# Shaping a minibinder for a Legionella CheW-like protein

The target is a CheW-like domain-containing protein from Legionella.

Target sequence: MQFEKNIEYSQLRLSKIVEEKQAFIRFVMCGSYYALDFQHVNEVVEIPVITPYPETIPGHLGVVNLSGQILPVLDFTGEYIKINRISSLQNSGLLLVVNFTKDNPFGLIIKHPRRVEAAKKLLTSSTINIDGLPVRILRQCDFDSKENES

Starting binder sequence: SKEEIFEELRRHAGGNPALRRFIDRLEANADKISEESLARFLLRLIEQGQKEVFRGLPEFLRYILRNQ

Here is the predicted structure of the unmutated complex.
């Protein structure tokens, strides 16, 4: 896919010369666009069988056993837990395995993952525009409370 | 008892931080979970992957379920 836009070449050229670039993974959750620093992507795979918790745990859909590794699957938007059948999510997208720290990987159910490049300074922004689309930048702090919820 | 299940889980987890966080999360919600539901959940989860990591644990969990 060409991300070259009908942007004037001189304007794009000057922007690229000055700005340091960073790779992001952009994806969709519940109809909204998100992105995070690509360095924290462990892998993107077909969704394994999700084993739901015996009782609802806020912010969690359940766990997967991915190649002998037990990973929590988080419900970042709060919308997936409202679905009556968590097993139906297995055919709805892909599993993004995120590893902000080596010892605490987790999964997100996503659609349409795409590697994109954008200015590194955007890592500190909460919402940016990429190609005219609003995209929320996710960082570790956006997930700390969900991991600590009981 | 659920306490016995969590003790066995921790023994199998050893020093693995991710597994210990998982166990801590389960235990923090243990008053909402019956012993039977916990054992069935763990059996289902273990049998979907590498059973060697949890050698002996499925047999213990099946014993718990049979003595309900």
């Amino acid at each position: 896919m060409q991300f070259e836009k009908n942007i004037e070449y001189s304007q794009l050229r000057l922007s690229k010369i000055v700005e340091e670039k960073q790779a992001f993974i952009r994806f969709v959750m519940c109809g909204s666009y998100y992105a995070l620093d690509f360095q924290h992507v462990n892998e993107v795979v077909e969704i394994p069988v999700i084993t739901p918790y015996p009782e609802t745990i806020p912010g969690h859909l359940g766990v997967v056993n991915l190649s002998g590794q037990i990973l929590p699957v988080l419900d970042f938007t709060g919308e997936y837990i409202k679905i009556n059948r968590i097993s139906s999510l297995q055919n709805s997208g892909l599993l993004l395995v995120v590893n902000f720290t080596k010892d605490n990987p987790f999964g997100l159910i996503i659609k349409h993952p795409r590697r994109v490049e954008a200015a590194k300074k955007l890592l500190t922004s909460s919402t940016i525009n990429i190609d005219g689309l609003p995209v929320r930048i996710l960082r570790q702090c956006d997930f700390d409370s969900k991991e600590n919820e009981s | 008892s659920k306490e016995e299940i969590f003790e066995e889980l921790r023994r199998h987890a050893g020093g693995n931080p991710a597994l210990r966080r998982f166990i801590d999360r389960l235990e923090a919600n243990a008053d909402k979970i019956s012993e039977e539901s916990l054992a069935r959940f763990l059996l289902r989860l273990i049998e979907q992957g590498q059973k060697e990591v949890f050698r002996g644990l499925p047999e213990f969990l099946r014993y718990i379920l049979r003595n309900q």

Every structure and outcome here is a computed prediction, with no measurement behind it.

## Helix 3 and its neighbours

The first candidate carries L45E. In the binder's helix 3, Leu45 rests against the target's Thr51, Val63, Val64, Asn65 and Ile70, and its backbone hydrogen bonds to Asn65. Predicted binding after L45E is far worse than that of the starting design, which remains the parent for further mutations. No reliable bound pose emerges, probably because burying a charge against this largely hydrophobic patch is costly.

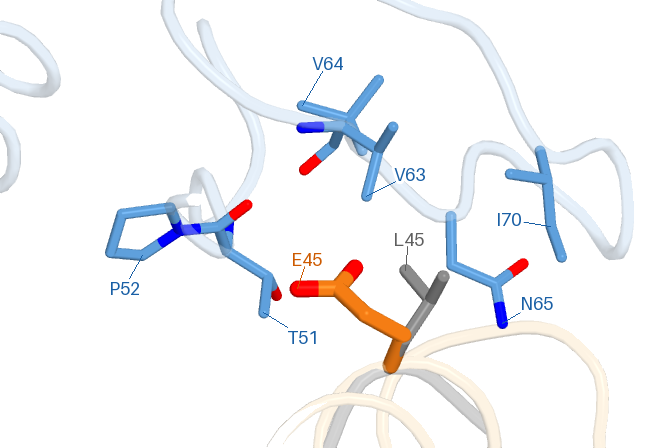
L45E laid onto the parent's pose, with the old side chain gray, the new one orange and target residues blue, including Val63, Asn65 and Ile70. The close-ups each come from a single predicted structure, whose polar contacts are dashed; some don't hold up in repeat predictions, and the text doesn't count them.

L45F puts an aromatic ring in place of the same leucine. Following this mutation, the binder is predicted to bind about as strongly as before, so Leu45 stays. Phe45 touches only the target's Val63 and Ile70, while elsewhere some packing is lost and the binder's Arg21 and Gln50 gain hydrogen bonds. The position seems to care more about hydrophobicity than exact shape.

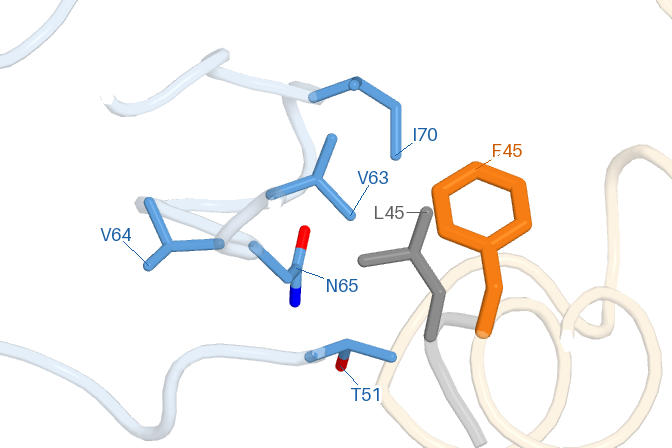
L45F beside the target's Thr51, Val63, Val64, Asn65 and Ile70.

L26T+F41V changes two binder residues: Leu26, which touches the target's Tyr53, and Phe41, which lies across the target's Thr51 to Pro54 loop and Val63. With both mutations, the binder is expected to bind less tightly, and neither is kept. Its placement becomes uncertain. Smaller side chains may leave the loop poorly covered, though their effects cannot be separated here.

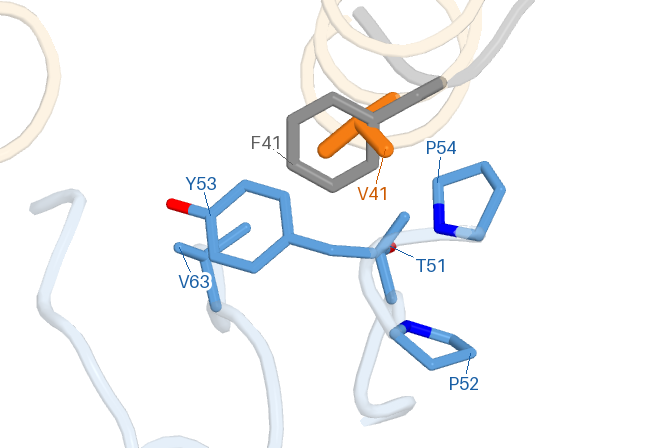
F41V with the target's Thr51 to Pro54 and Val63.

In R44I+G49A, the binder gives up Arg44, which leans on the target's Thr51, and Gly49, which grazes the target's Asn65. Computed binding is worse than the parent's, so the pair is dropped. There is no dependable pose to inspect. Losing arginine's reach or glycine's backbone freedom could each be responsible.

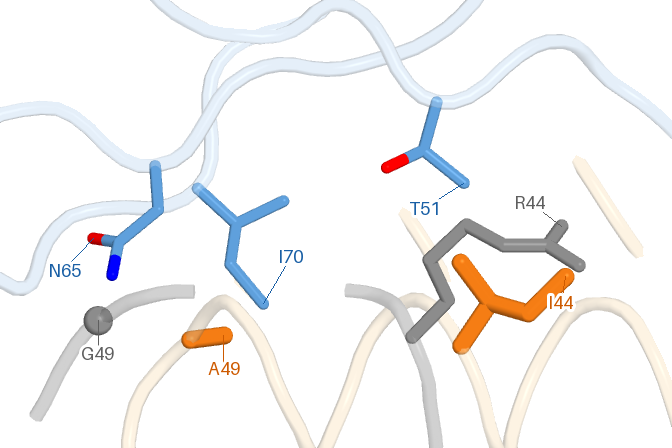
R44I and G49A near the target's Thr51, Asn65 and Ile70.

## Helix 2 and the phenylalanines

A28P replaces Ala28, a residue in the binder's helix 2 with no lasting target contact. The modelled binder holds the target about as strongly as before, and the parent is unchanged. Pro28 makes no steady contact either. Proline often disrupts helices, but no clear penalty shows up here.

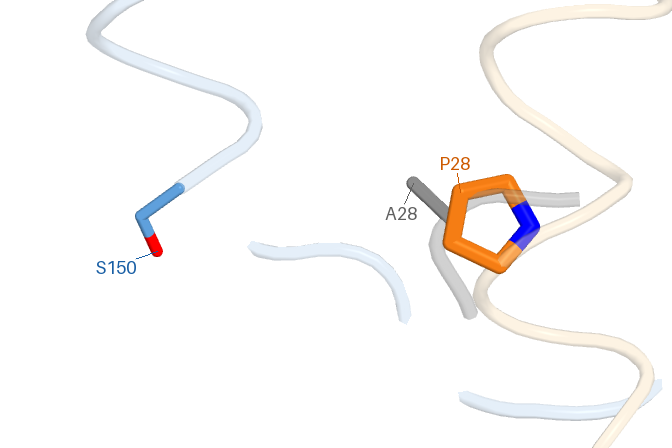
A28P and the target's Ser150.

Next door, N29Y replaces the binder's Asn29, which touches the target's Ile57. With N29Y, the binder is expected to bind more tightly, and this candidate becomes the parent. Tyr29 keeps that contact, reaches the target's Pro58 and Ser150, and hydrogen bonds to the Ser150 backbone. The gain plausibly comes from a ring that covers more surface and carries a polar tip.

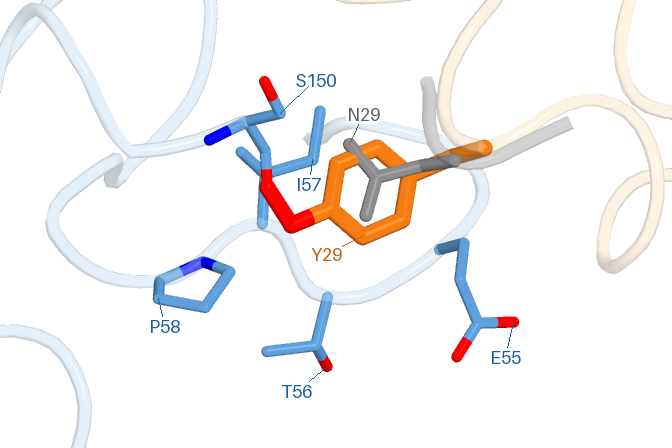
N29Y among target residues including Ile57, Pro58 and Ser150.

F41I changes only the binder's Phe41, which in this parent lies along the target's Thr51, Pro52, Tyr53 and Pro54. Predicted binding is far worse than the parent's, so Phe41 stays. The candidate finds no convincing pose. Isoleucine is also hydrophobic, which suggests that this proline-rich loop needs the size or flat face of the ring.

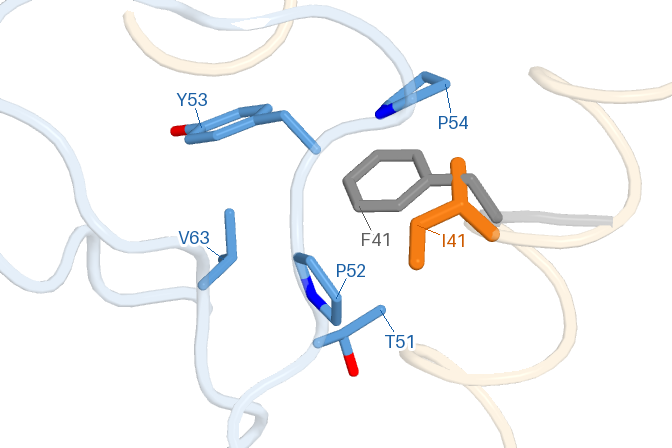
F41I laid onto the parent's pose, with the target's Thr51 to Pro54 and Val63.

P17H swaps the binder's Pro17, which sits against the target's Asp103. Following P17H, the binder is predicted to bind about as strongly as before, and the mutation is not carried forward. His17 touches the same aspartate, so this contact apparently does not require proline.

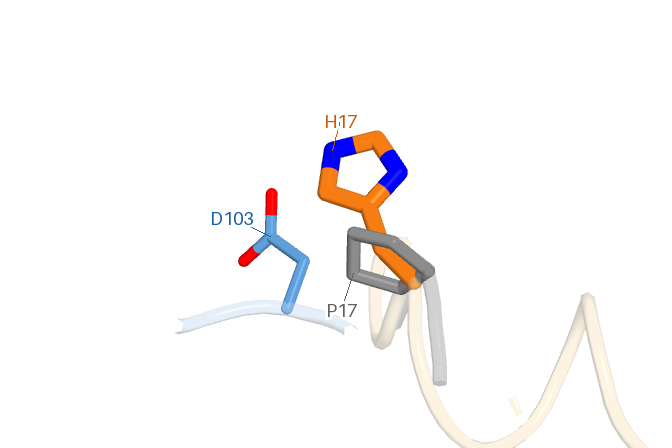
P17H next to the target's Asp103.

F22K+F41V replaces two binder rings: Phe22, on the target's Val63 and Ile70, and Phe41, on the target's Thr51 to Pro54. With this pair, the binder is expected to bind far less tightly, and the parent stands. No trustworthy pose results. A charge facing hydrophobic residues and reduced cover for the loop are both likely liabilities, but neither is isolated.

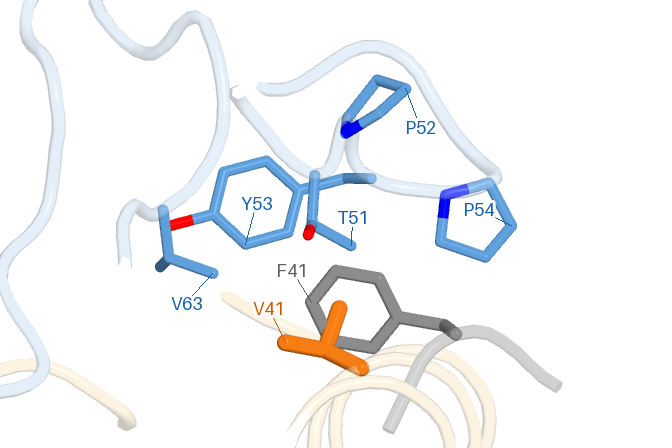
F41V beside the target's Thr51, Pro52, Tyr53, Pro54 and Val63.

F54I alters the binder's Phe54, a loop residue in contact with the target's Ile70. Modelled binding after F54I is far worse than that of the parent, which is retained. The binder can no longer be placed with confidence. The ring may be needed to cover Ile70 or to support the binder's own loop; its modest contact alone does not explain so large a loss.

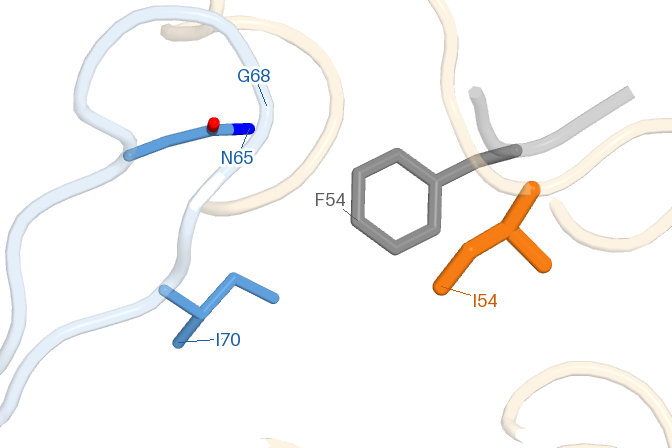
F54I with the target's Asn65, Gly68 and Ile70.

## Polar side chains and the loop after helix 3

R21Q+G49S changes the binder's Arg21, which lies against the target's Asn104, and Gly49, which only brushes the target's Asn65. Following these mutations, the binder is predicted to bind much more weakly, and both are discarded. The bound arrangement is uncertain. Both candidates that replace Gly49 have fared poorly, hinting that the loop needs glycine, but each has a second mutation that could be the cause.

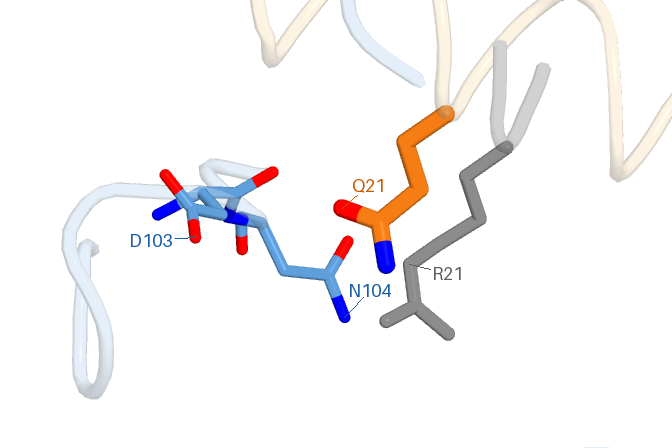
R21Q near the target's Asp103 and Asn104.

A28E returns to the binder's Ala28, still without a steady partner on the target. With A28E, the binder is expected to bind about as tightly, so alanine stays. Glu28 also forms no lasting contact, and the hydrogen bond from the binder's Gln48 to the target's Thr51 disappears. Position 28 probably accepts such different residues because it contributes little to the interface.

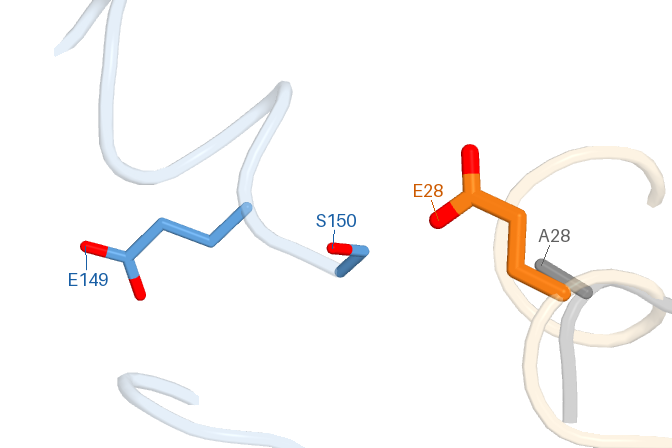
A28E with the target's Glu149 and Ser150.

R25K+K32E alters the binder's Arg25 and Lys32, which touch the target's His60 and Glu55 respectively. Predicted binding is worse than the parent's, and the pair is set aside. Lys25 has no steady contact, Glu32 hardly reaches Glu55, and the binder's Ile33 loses its contact with that glutamate. Repulsion between the acids, the loss of arginine's broad tip, or both could explain the decline.

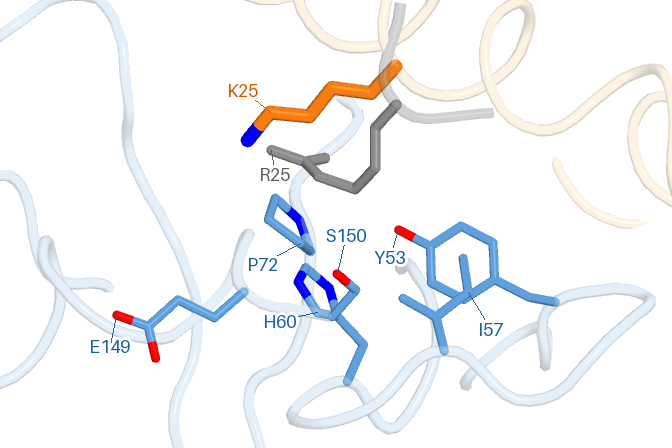
R25K among target residues including Tyr53, Ile57 and His60.

Q50P replaces Gln50, a binder loop residue that just skims the target's Gly68. Following Q50P, the binder is predicted to bind far more strongly, making this the new parent. Pro50 nestles against the target's Ser67 and Gly68. The binder's Ala18 also meets the target's Asp103 and Pro105, and the binder's Ser37 meets the target's Pro54, although its Lys32 contact and Gln48 hydrogen bond are lost. Proline restricts the backbone and may hold the loop in a shape that fits the target.

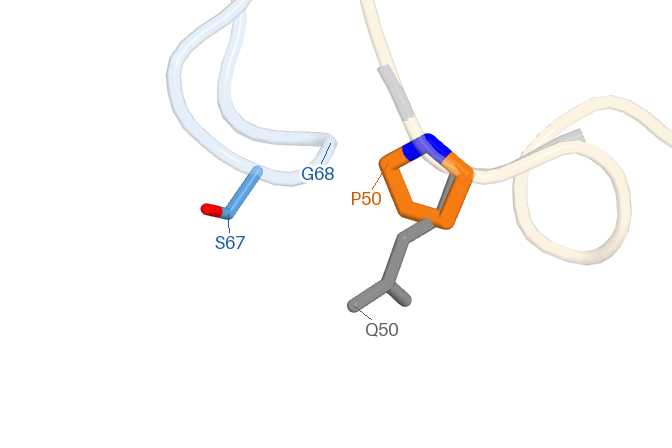
Q50P beside the target's Ser67 and Gly68.

## Along the target's loops

P17L+Y29V changes the binder's Pro17, on the target's Asp103, and Tyr29, on the target's Ile57, Pro58 and Ser150. With this pair, the binder is expected to bind more tightly, and both mutations join the parent. Leu17 still touches Asp103, while Val29 sits on the target's Glu55 and Ile57. The binder's Phe22, Arg25 and Lys32 pick up the target's Tyr53, Ile57 and Glu55 respectively, although Ala18 loses its packing and Arg25 loses a salt bridge to the target's Glu147. Helix 2 may settle more snugly, but neither mutation can claim the credit alone.

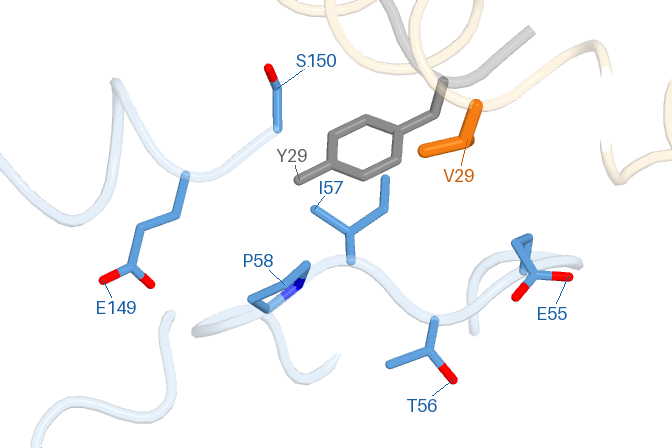
Y29V among target residues including Glu55, Ile57, Pro58 and Ser150.

A13S+I33R replaces the binder's Ala13, which has no steady target contact, and Ile33, which rests on the target's Pro54 and Glu55. Computed binding is worse than the parent's, so neither is kept. Ser13 forms no lasting contact. Arg33 touches Pro54 and hydrogen bonds to its backbone, but both it and the binder's Lys32 lose their packing against Glu55. The new bond may not repay that loss, though an effect of serine on helix 1 is also possible.

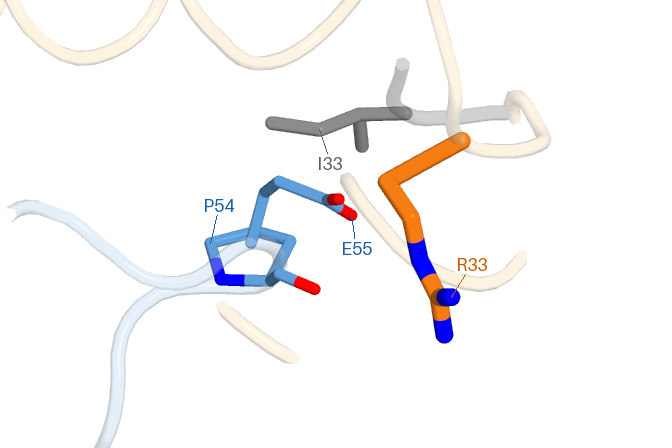
I33R next to the target's Pro54 and Glu55.

F22M+V53Q changes the binder's Phe22, now touching the target's Tyr53, Val63 and Ile70, and the binder's Val53, on the target's Gly68. The modelled binder binds about as strongly as before, and the parent stays. Met22 keeps only Val63, while Gln53 stays against Gly68 and hydrogen bonds to its backbone and to the target's Asn65. Among other shifts, the binder's Arg25 gains a hydrogen bond to the target's Tyr53. New polar contacts may offset lost packing, so methionine alone might not match phenylalanine.

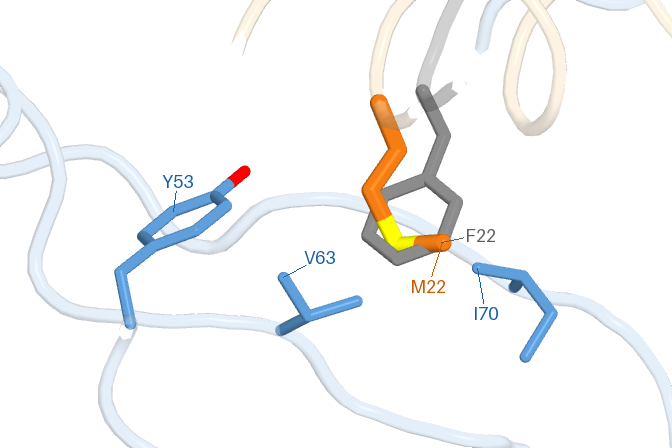
F22M with the target's Tyr53, Val63 and Ile70.

Q48E puts a charge at the binder's Gln48, which touches the target's Val49 and, in this parent, again hydrogen bonds to Thr51. With Q48E, the binder is expected to bind about as tightly, and glutamine is retained. Glu48 keeps the Val49 contact but loses the bond, while the binder's Leu45 gains contact with Thr51. That hydrogen bond appears dispensable.

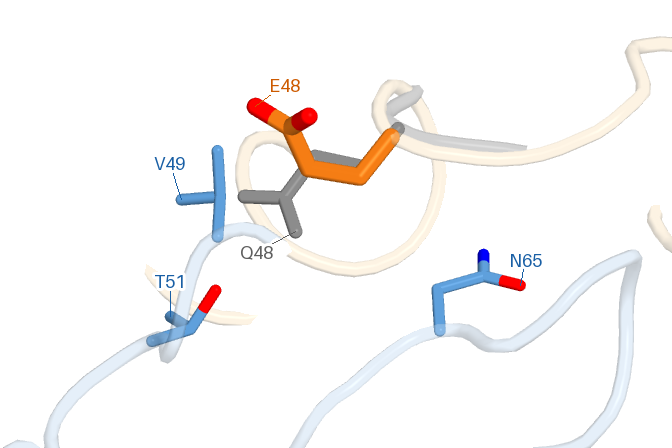
Q48E near the target's Val49, Thr51 and Asn65.

## The whole interface

The best design carries P17L+N29V+Q50P, with position 29 reaching valine by way of tyrosine. It has a confidently modelled interface and is predicted to bind far better than the starting design.

Final binder sequence: SKEEIFEELRRHAGGNLALRRFIDRLEAVADKISEESLARFLLRLIEQGPKEVFRGLPEFLRYILRNQ

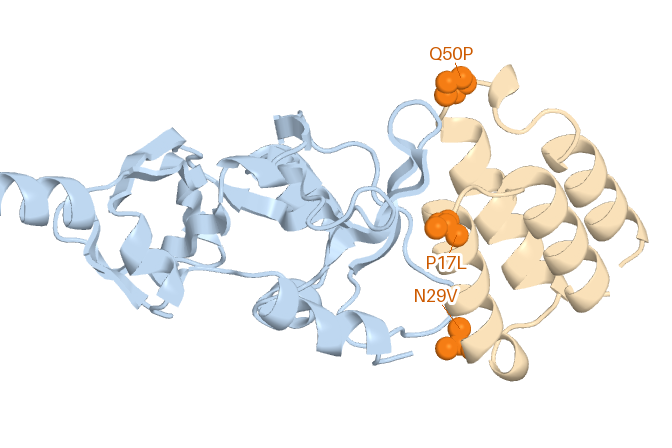
The final complex, with the target pale blue, the binder pale orange and the side chains that differ from the start as orange spheres.

The predictions favor a binder that covers the target's Val63, Ile70 and Thr51 to Pro54 loop with large hydrophobic side chains. On the binder, that means phenylalanine at 41 and 54, leucine or phenylalanine at 45, and phenylalanine at 22, where methionine holds level in the company of V53Q.

Around that core, they favor proline at binder position 50, against the target's Ser67 and Gly68. Position 29 benefits from a more hydrophobic surface facing the target's Ile57, whether tyrosine or, alongside Leu17, valine. Binder position 28 tolerates both replacements tried, and position 48 accepts glutamine or glutamate.

The clearest things to avoid are an acid at binder position 45 and isoleucine in place of the rings at 41 or 54. Paired mutations argue more tentatively against lysine at 22 and an acid at 32, and for keeping the binder's Arg25, Ile33 and Gly49.